# A nanobody against a charged helical face

How do you hold on to a protein surface that is largely content in water? Our site was a helical face with neighbouring loops, where charged side chains surround a few nonpolar ones, and any charge a binder covers must be compensated for the water it loses. The target was a thiamine-binding protein domain-containing protein from Nitrospina sp.

Target sequence: MYFKSLKRRNLLQYKVFIAVEFKGLGEEGLKEIAERLEEHGLEKIPTVSSAWEYACEAEDDTDAKDKAIQEVVNVVRTYPCEMGIVVQAGTSQILRRKKKFDP

Starting nanobody: QVQLVESGGGLVQAGDSLRLSCAASGRTFFIFAIAWFRQAPGKEREFVAAIRWFSGKTYYADSVRGRFTISKDNAKNTVNLRMNSLKSEDTAIYYCAASLLVIGRDLLSSKDFYYWGQGTQVTVSS

Predicted starting complex, target first:
């Protein structure tokens, strides 16, 4: 199988933020999906639940969003569930912080 | 599985407009692009237009740019091809096809499309 050779212009490295949730899955299904998302190159963002990062080369932010959705769908398509997904892409790092507030 | 059904073909006069529809059903969440291809008698199947399923980004063959418009109706899971200023050279069987991959801006090969409809005839008389 050959890669579809696309005309190469200016591909940039994008970081895609992904928030995803599922309806109709038990704990085991959720665990399996999470493991497979990591196998597909998604990195769990540990500071909040249900958030992931996906890094890819892309032509623009729209291209990066499409590619990230494809990776998630390729994992989730074998599970009987309803999925909600939100994505946003940019070329800067995704900021993450975890902090305890002791009033 | 995904099923694709084309409709809207017919016989028209040069200069007329025609609207083709492609209805997608089944496990459509796996579709990342829908394209129209066409095949005239004695010719190879050629790309006409494509749309990315999620972003809506569109691509057109040079021969139809400015005359044809591809669009998607998310509520009905349909993709439409509005064909304006039709020419006799547009006479062909038009096929709707779906890709399970994100498609790019360069030439789009029929081998990158996994699901195909049965086609609808468009005949443009002079």
């Amino acid at each position: 199988m050959y890669f579809k050779s696309l005309k190469r212009r200016n591909l940039l490295q994008y970081k895609v933020f992904i928030a995803v949730e599922f309806k109709g899955l038990g704990e085991e299904g959720l665990k399996e999906i999470a493991e497979r998302l990591e196998e597909h190159g998604l990195e769990k963002i540990p500071t909040v639940s249900s958030a992931w990062e996906y890094a890819c080369e892309a032509e623009d932010d729209t291209d990066a969003k499409d590619k990230a959705i494809q990776e998630v769908v390729n994992v989730v398509r074998t599970y009987p569930c309803e999925m909600g997904i939100v994505v946003q892409a940019g070329t800067s790092q995704i900021l993450r912080r975890k902090k305890k507030f002791d009033p | 599985q995904v099923q694709l059904v084309e409709s809207g073909g017919g016989l028209v006069q040069a200069g007329d407009s025609l609207r083709l529809s492609c209805a997608a059903s089944g496990r459509t969440f796996f579709i990342f692009a829908i394209a129209w291809f066409r095949q005239a008698p004695g010719k190879e199947r050629e790309f006409v237009a494509a749309i990315r399923w999620f972003s809506g980004k569109t691509y057109y063959a040079d021969s139809v740019r400015g005359r044809f418009t591809i669009s998607k109706d998310n509520a009905k899971n349909t993709v439409n091809l509005r064909m304006n200023s039709l020419k006799s050279e547009d006479t062909a069987i038009y096929y709707c096809a779906a890709s399970l991959l994100v498609i790019g801006r360069d030439l789009l090969s029929s081998k990158d499309f996994y699901y195909w409809g049965q086609g609808t005839q468009v005949t443009v008389s002079s």

I'll number residues sequentially along each chain, without an antibody scheme. Every structure, and every verdict on whether binding rose or fell, came from computation rather than measurement. A script chose the swaps, and each step was compared with the current lead, the best design up to then.

## The CDR3 loop

We began with aspartate 106 to asparagine in CDR3. The starting design had no reliable pose, so the aspartate had no assignable partner. The variant was predicted to bind less tightly than the start. It also lacked a clear pose, leaving no contacts to explain the result.

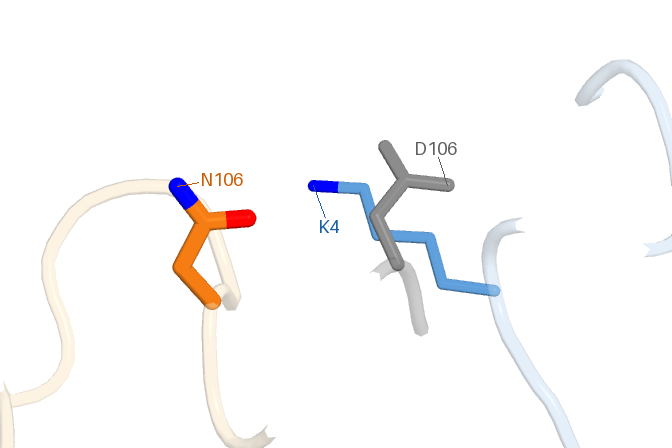
Aspartate 106 to asparagine near target Lys4, with the old binder laid onto the new pose; old side chains are gray, new ones orange and target residues blue. In every panel, a dashed line is a polar contact in that particular model; only those that persist from model to model count as bonds in the text.

Next came leucine 108 to threonine, another CDR3 residue with unknown partners. With this swap, binding was expected to decrease. The placement stayed uncertain, so I can offer no structural reason.

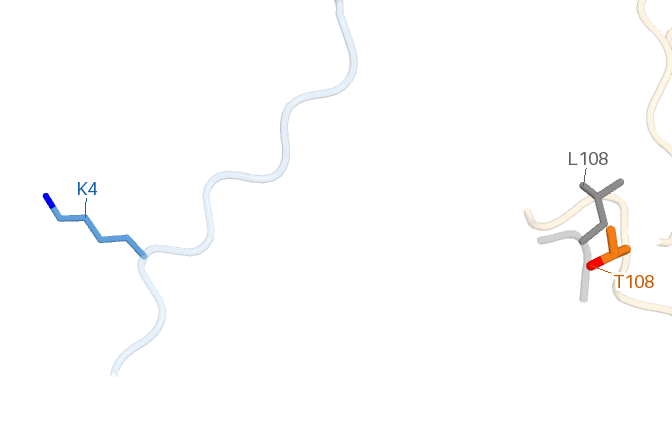
Leucine 108 to threonine, with target Lys4.

## CDR1 and CDR2 along the helix

Step three took phenylalanine 32 to methionine in CDR1, again with no known contacts beforehand. Predicted affinity went up, and this became the current lead. The binder now had a defined pose, with Met32 against target Gln70 and Val73. A slender, flexible chain probably fitted this stretch of helix better than a rigid ring.

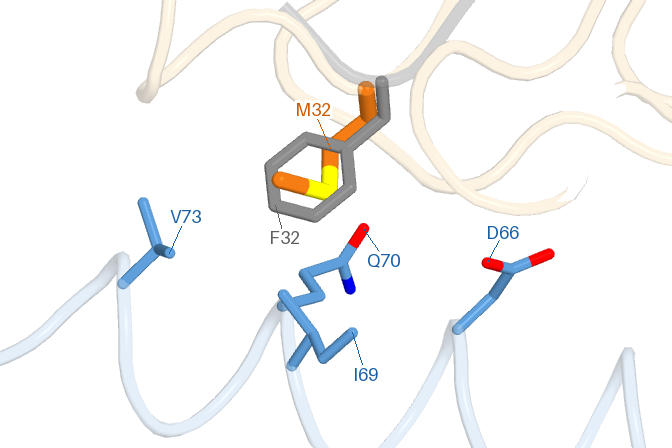
Phenylalanine 32 to methionine, with target Asp66, Ile69, Gln70 and Val73.

Step four combined phenylalanine 30 to isoleucine in CDR1 with phenylalanine 54 to tyrosine and lysine 57 to arginine in CDR2. Phe30 had rested on target Val73 and Arg77, Phe54 on target Ile69, and Lys57 had paired with target Glu59. The trio was predicted to enhance affinity, and all three were carried forward.

Ile30 and Tyr54 kept the same partners, while Arg57 formed salt bridges with both Glu59 and Asp60, an acidic pair suited to a positive charge. The pose also shifted, moving binder Phe29 from target Met83 to Arg77, so this step alone could credit no single swap.

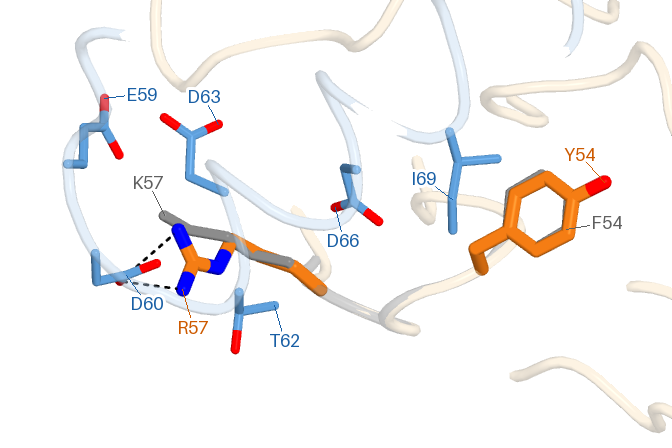
Lysine 57 to arginine and phenylalanine 54 to tyrosine, with target Glu59, Asp60, Thr62, Asp63, Asp66 and Ile69.

Then came phenylalanine 29 to valine, replacing that CDR1 ring on target Arg77. In the prediction, this was a major setback. The pose became unreliable, suggesting that valine was too short to stand in for a broad anchoring ring.

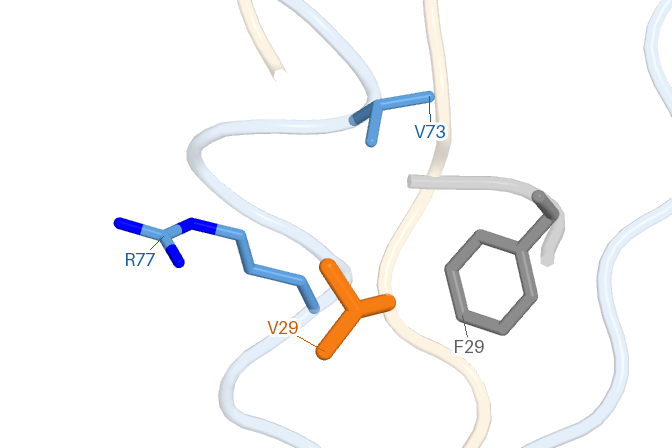
Phenylalanine 29 to valine, with the variant laid onto the earlier pose beside target Val73 and Arg77.

## Across the three loops

Step six paired isoleucine 30 to phenylalanine with arginine 105 to glycine in CDR3. Ile30 had lain on target Val73 and Arg77, while Arg105 only grazed target Arg9. The variant was predicted to bind less tightly than the current lead. Phe30 kept both partners and Gly105 had no lasting one, so the contacts did little to explain it.

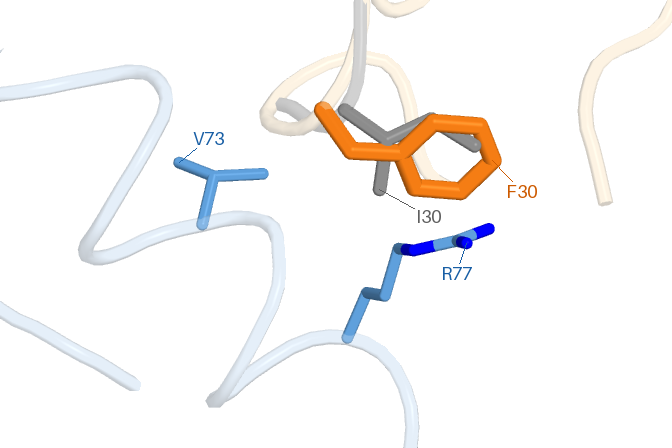
Isoleucine 30 to phenylalanine, with target Val73 and Arg77.

Step seven made two CDR3 swaps, leucine 101 to glutamate and valine 102 to leucine. Leu101 had brushed target Gln70; Val102 had packed against target Asp66 and Gln70, with a backbone hydrogen bond to the latter. Binding was expected to increase, and the pair entered the current lead.

Glu101 still only brushed Gln70, while Leu102 kept valine's contacts and added target Lys67. Lysine has a long hydrocarbon stem, which leucine may have reached to cover. Glutamate could also have helped by suiting an exposed position.

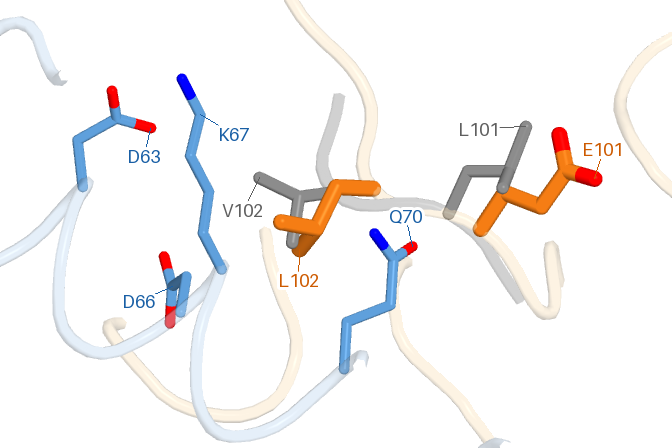
Valine 102 to leucine and leucine 101 to glutamate, with target Asp63, Asp66, Lys67 and Gln70.

Back in CDR2, we had arginine 52 to glutamine with serine 55 to histidine. Arg52 had formed salt bridges with target Asp63 and Asp66, and Ser55 had hydrogen-bonded to Asp66, including through the backbone. Predicted affinity went down sharply.

Gln52 hardly reached Asp66. His55 kept a hydrogen bond there and packed on target Thr62, Lys65 and Asp66, but the backbone bond was gone. Binder Met32 and Leu100 gained contacts too, so more touching was not enough. Leaving two aspartates without their positive partner was a likely cost, though histidine's bulk may have mattered.

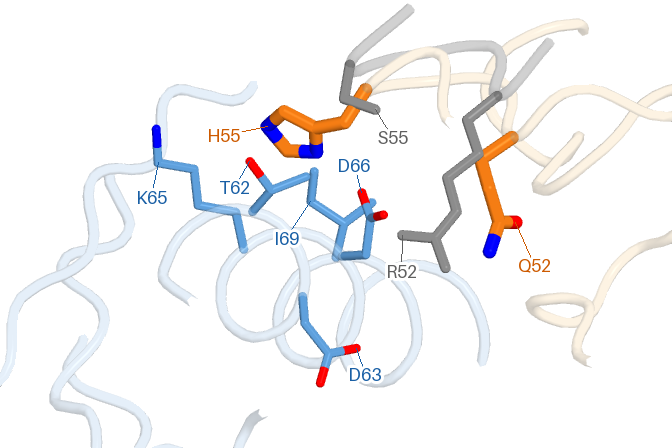
Serine 55 to histidine and arginine 52 to glutamine, with target Thr62, Asp63, Lys65, Asp66 and Ile69.

Step nine was methionine 32 to tyrosine, where CDR1 met target Gln70 and Val73. The model marked it as strongly affinity-reducing. No dependable pose remained, just as with the original phenylalanine, which suggested too little room for a ring.

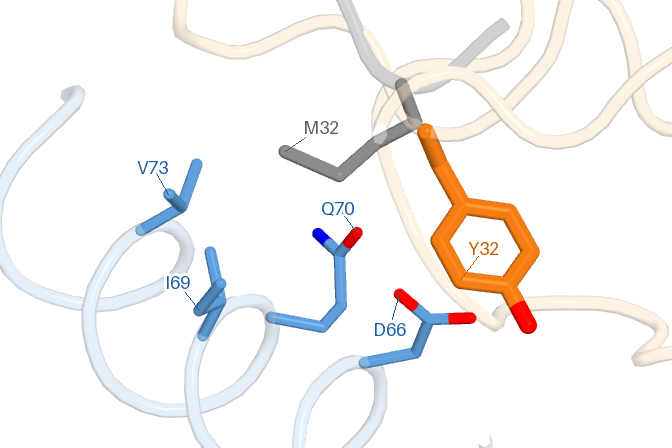
Methionine 32 to tyrosine, with target Asp66, Ile69, Gln70 and Val73.

Step ten combined tyrosine 54 to phenylalanine, arginine 57 to lysine and leucine 102 to valine. On the target, Tyr54 had touched Ile69; Arg57 had held Glu59, Asp60 and Thr62; and Leu102 had covered Asp66, Lys67 and Gln70. The computed result was a large setback.

Phe54 stayed on Ile69, and Lys57 kept both salt bridges but lacked the hydrogen bond to Thr62. Val102 lost Lys67, and binder Ile30 lost target Val73. These small losses may have added up, outweighing a new salt bridge from binder Asp106 to target Arg9.

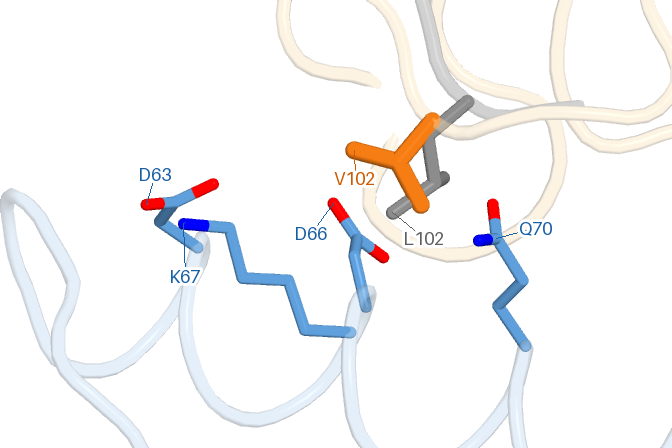
Leucine 102 to valine, with target Asp63, Asp66, Lys67 and Gln70.

## The middle and far end of the helix

Next were isoleucine 30 to valine, on target Val73 and Arg77, and leucine 102 to histidine, on target Asp66, Lys67 and Gln70. This variant was predicted to bind far less tightly than the current lead. Val30 kept its partners. His102 gained a hydrogen bond to target Asp63 and kept the backbone bond to Gln70, but no longer packed on it. Both swaps reduced nonpolar surface, which one new hydrogen bond may not have repaid.

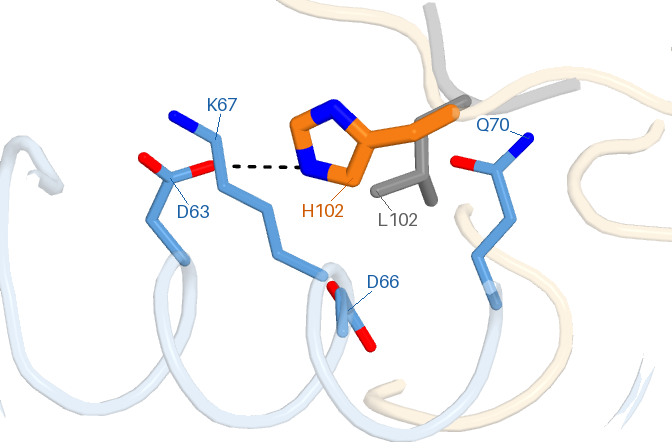
Leucine 102 to histidine, with target Asp63, Asp66, Lys67 and Gln70.

Step twelve took methionine 32 to arginine, again at target Gln70 and Val73. Binding was expected to decrease steeply, and the model could no longer place the binder with confidence. Flexibility alone seemed insufficient: arginine is longer, and probably brought a charge into a snug, largely nonpolar spot.

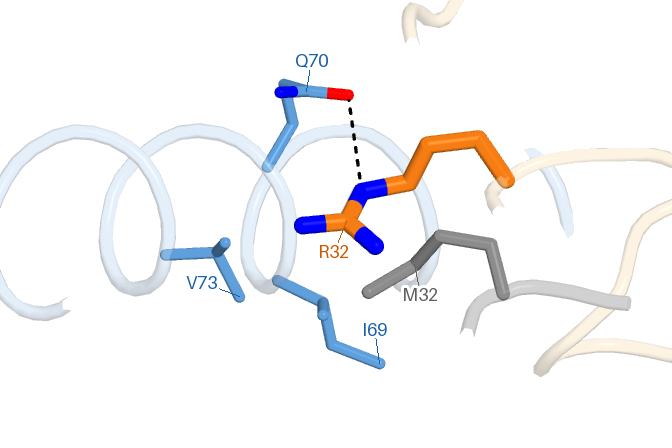
Methionine 32 to arginine, with target Ile69, Gln70 and Val73.

Step thirteen tried isoleucine 30 to phenylalanine by itself, replacing the side chain on target Val73 and Arg77. Predicted affinity went down. Here the ring touched only Arg77, but it had reached both in earlier designs, so its shape may have mattered more than that missing contact.

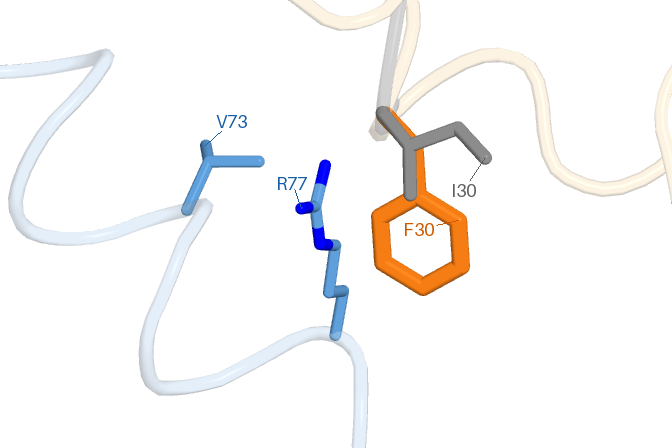
Isoleucine 30 to phenylalanine, with target Val73 and Arg77.

## Within and around CDR1

Then came threonine 28 to valine, at a CDR1 position with no persistent target contact. The swap was computed to enhance affinity and joined the current lead. Val28 made no lasting contact either. Yet binder Phe29 gained target Met83, Met32 gained target Ile69, and Leu100 in CDR3 gained a backbone hydrogen bond to target Gln70. Replacing a hydroxyl with a methyl may have helped indirectly, by reseating the loop.

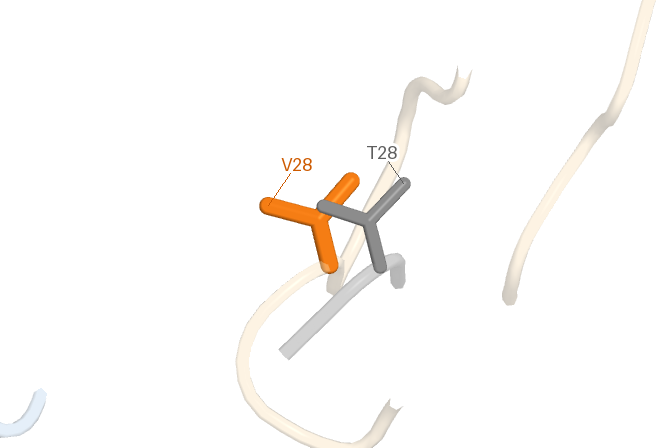
Threonine 28 to valine, with no target residue close enough to draw.

Step fifteen combined phenylalanine 29 to leucine, glutamate 101 to glutamine and leucine 102 to valine. On the target, Phe29 now lay on Val76 and Met83, Glu101 skimmed Gln70, and Leu102 covered Asp66, Lys67 and Gln70. The prediction was a severe setback.

Leu29 touched Val73 instead, Gln101 still skimmed Gln70, and Val102 lost Lys67. Binder Met32, Arg57 and Leu100 each lost a contact too. Losing the ring may have unsettled the interface, but the three effects could not be separated.

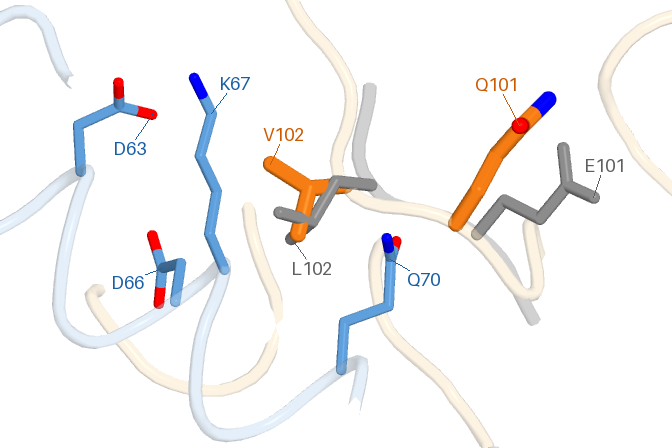
Leucine 102 to valine and glutamate 101 to glutamine, with target Asp63, Asp66, Lys67 and Gln70.

Step sixteen isolated tyrosine 54 to phenylalanine, where CDR2 rested on target Ile69. The variant was predicted to bind less tightly. The ring stayed on Ile69, but binder Phe29 lost target Val76, Met32 lost Ile69, and Arg57 lost its hydrogen bond to target Thr62. The hydroxyl had no identified target partner, so it perhaps helped position the binder.

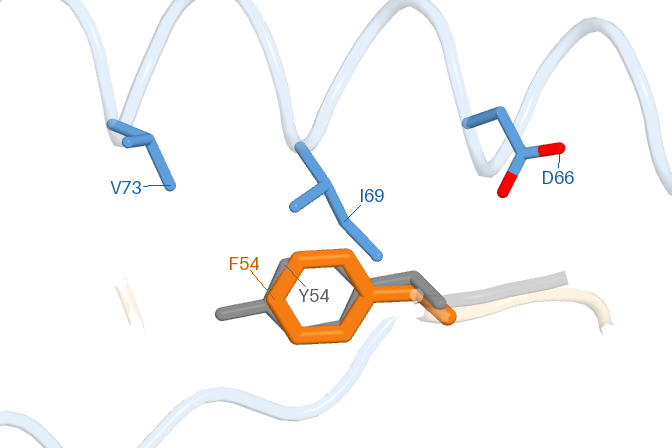
Tyrosine 54 to phenylalanine, with target Asp66, Ile69 and Val73.

Step seventeen revisited isoleucine 30 to phenylalanine, on target Val73 and Arg77, now with Val28 in place. Binding was expected to decrease. Phe30 kept both partners, but binder Phe29 lost target Val76, Met32 lost target Ile69, and Leu100 lost its backbone bond to target Gln70. The bulkier ring probably disturbed how its neighbours sat.

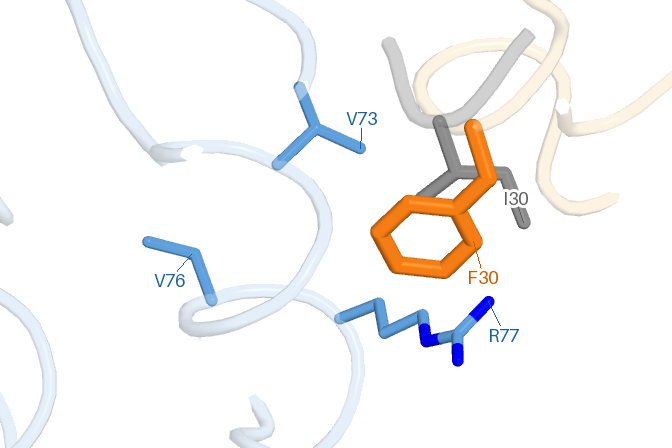
Isoleucine 30 to phenylalanine, with target Val73, Val76 and Arg77.

## The whole interface

The best design came from step fourteen. It carried Val28, Ile30, Met32, Tyr54, Arg57, Glu101 and Leu102, had a confidently modelled interface, and was predicted to bind far better than the start.

Final nanobody: QVQLVESGGGLVQAGDSLRLSCAASGRVFIIMAIAWFRQAPGKEREFVAAIRWYSGRTYYADSVRGRFTISKDNAKNTVNLRMNSLKSEDTAIYYCAASLELIGRDLLSSKDFYYWGQGTQVTVSS

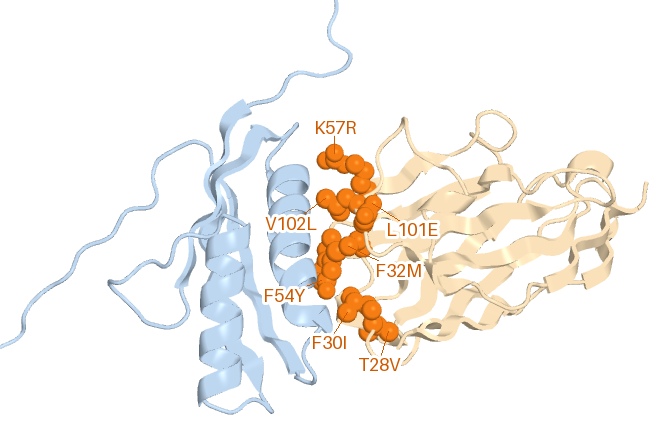
The final complex, target pale blue and binder pale orange, with side chains that differ from the start as orange spheres.

So what did this target want? On its nonpolar patch, the predictions favored closely fitted binder side chains: Phe29 on Val76 and Met83, Ile30 on Val73 and Arg77, Met32 on Ile69, Gln70 and Val73, and Tyr54 on Ile69. Valine was preferred to threonine at nearby binder position 28.

At the target's acidic end, they favored binder Arg52 against Asp63 and Asp66, Ser55 bonded to Asp66, and Arg57 against Glu59 and Asp60. In CDR3 they favored Leu102 across target Asp66, Lys67 and Gln70. These preferences all came from combined swaps, so they are less certain individually. The modelled interface also included hydrogen bonds from binder Arg27 to the backbone of target Arg77 and Tyr79, backbone bonds from Leu100 to target Gln70 and Arg77, and a salt bridge from Asp106 to target Arg8.

What the predictions disfavored in the binder was a ring or arginine at 32, phenylalanine at 30 or 54, shrinking Phe29, and combinations that gave up Arg52 or Leu102.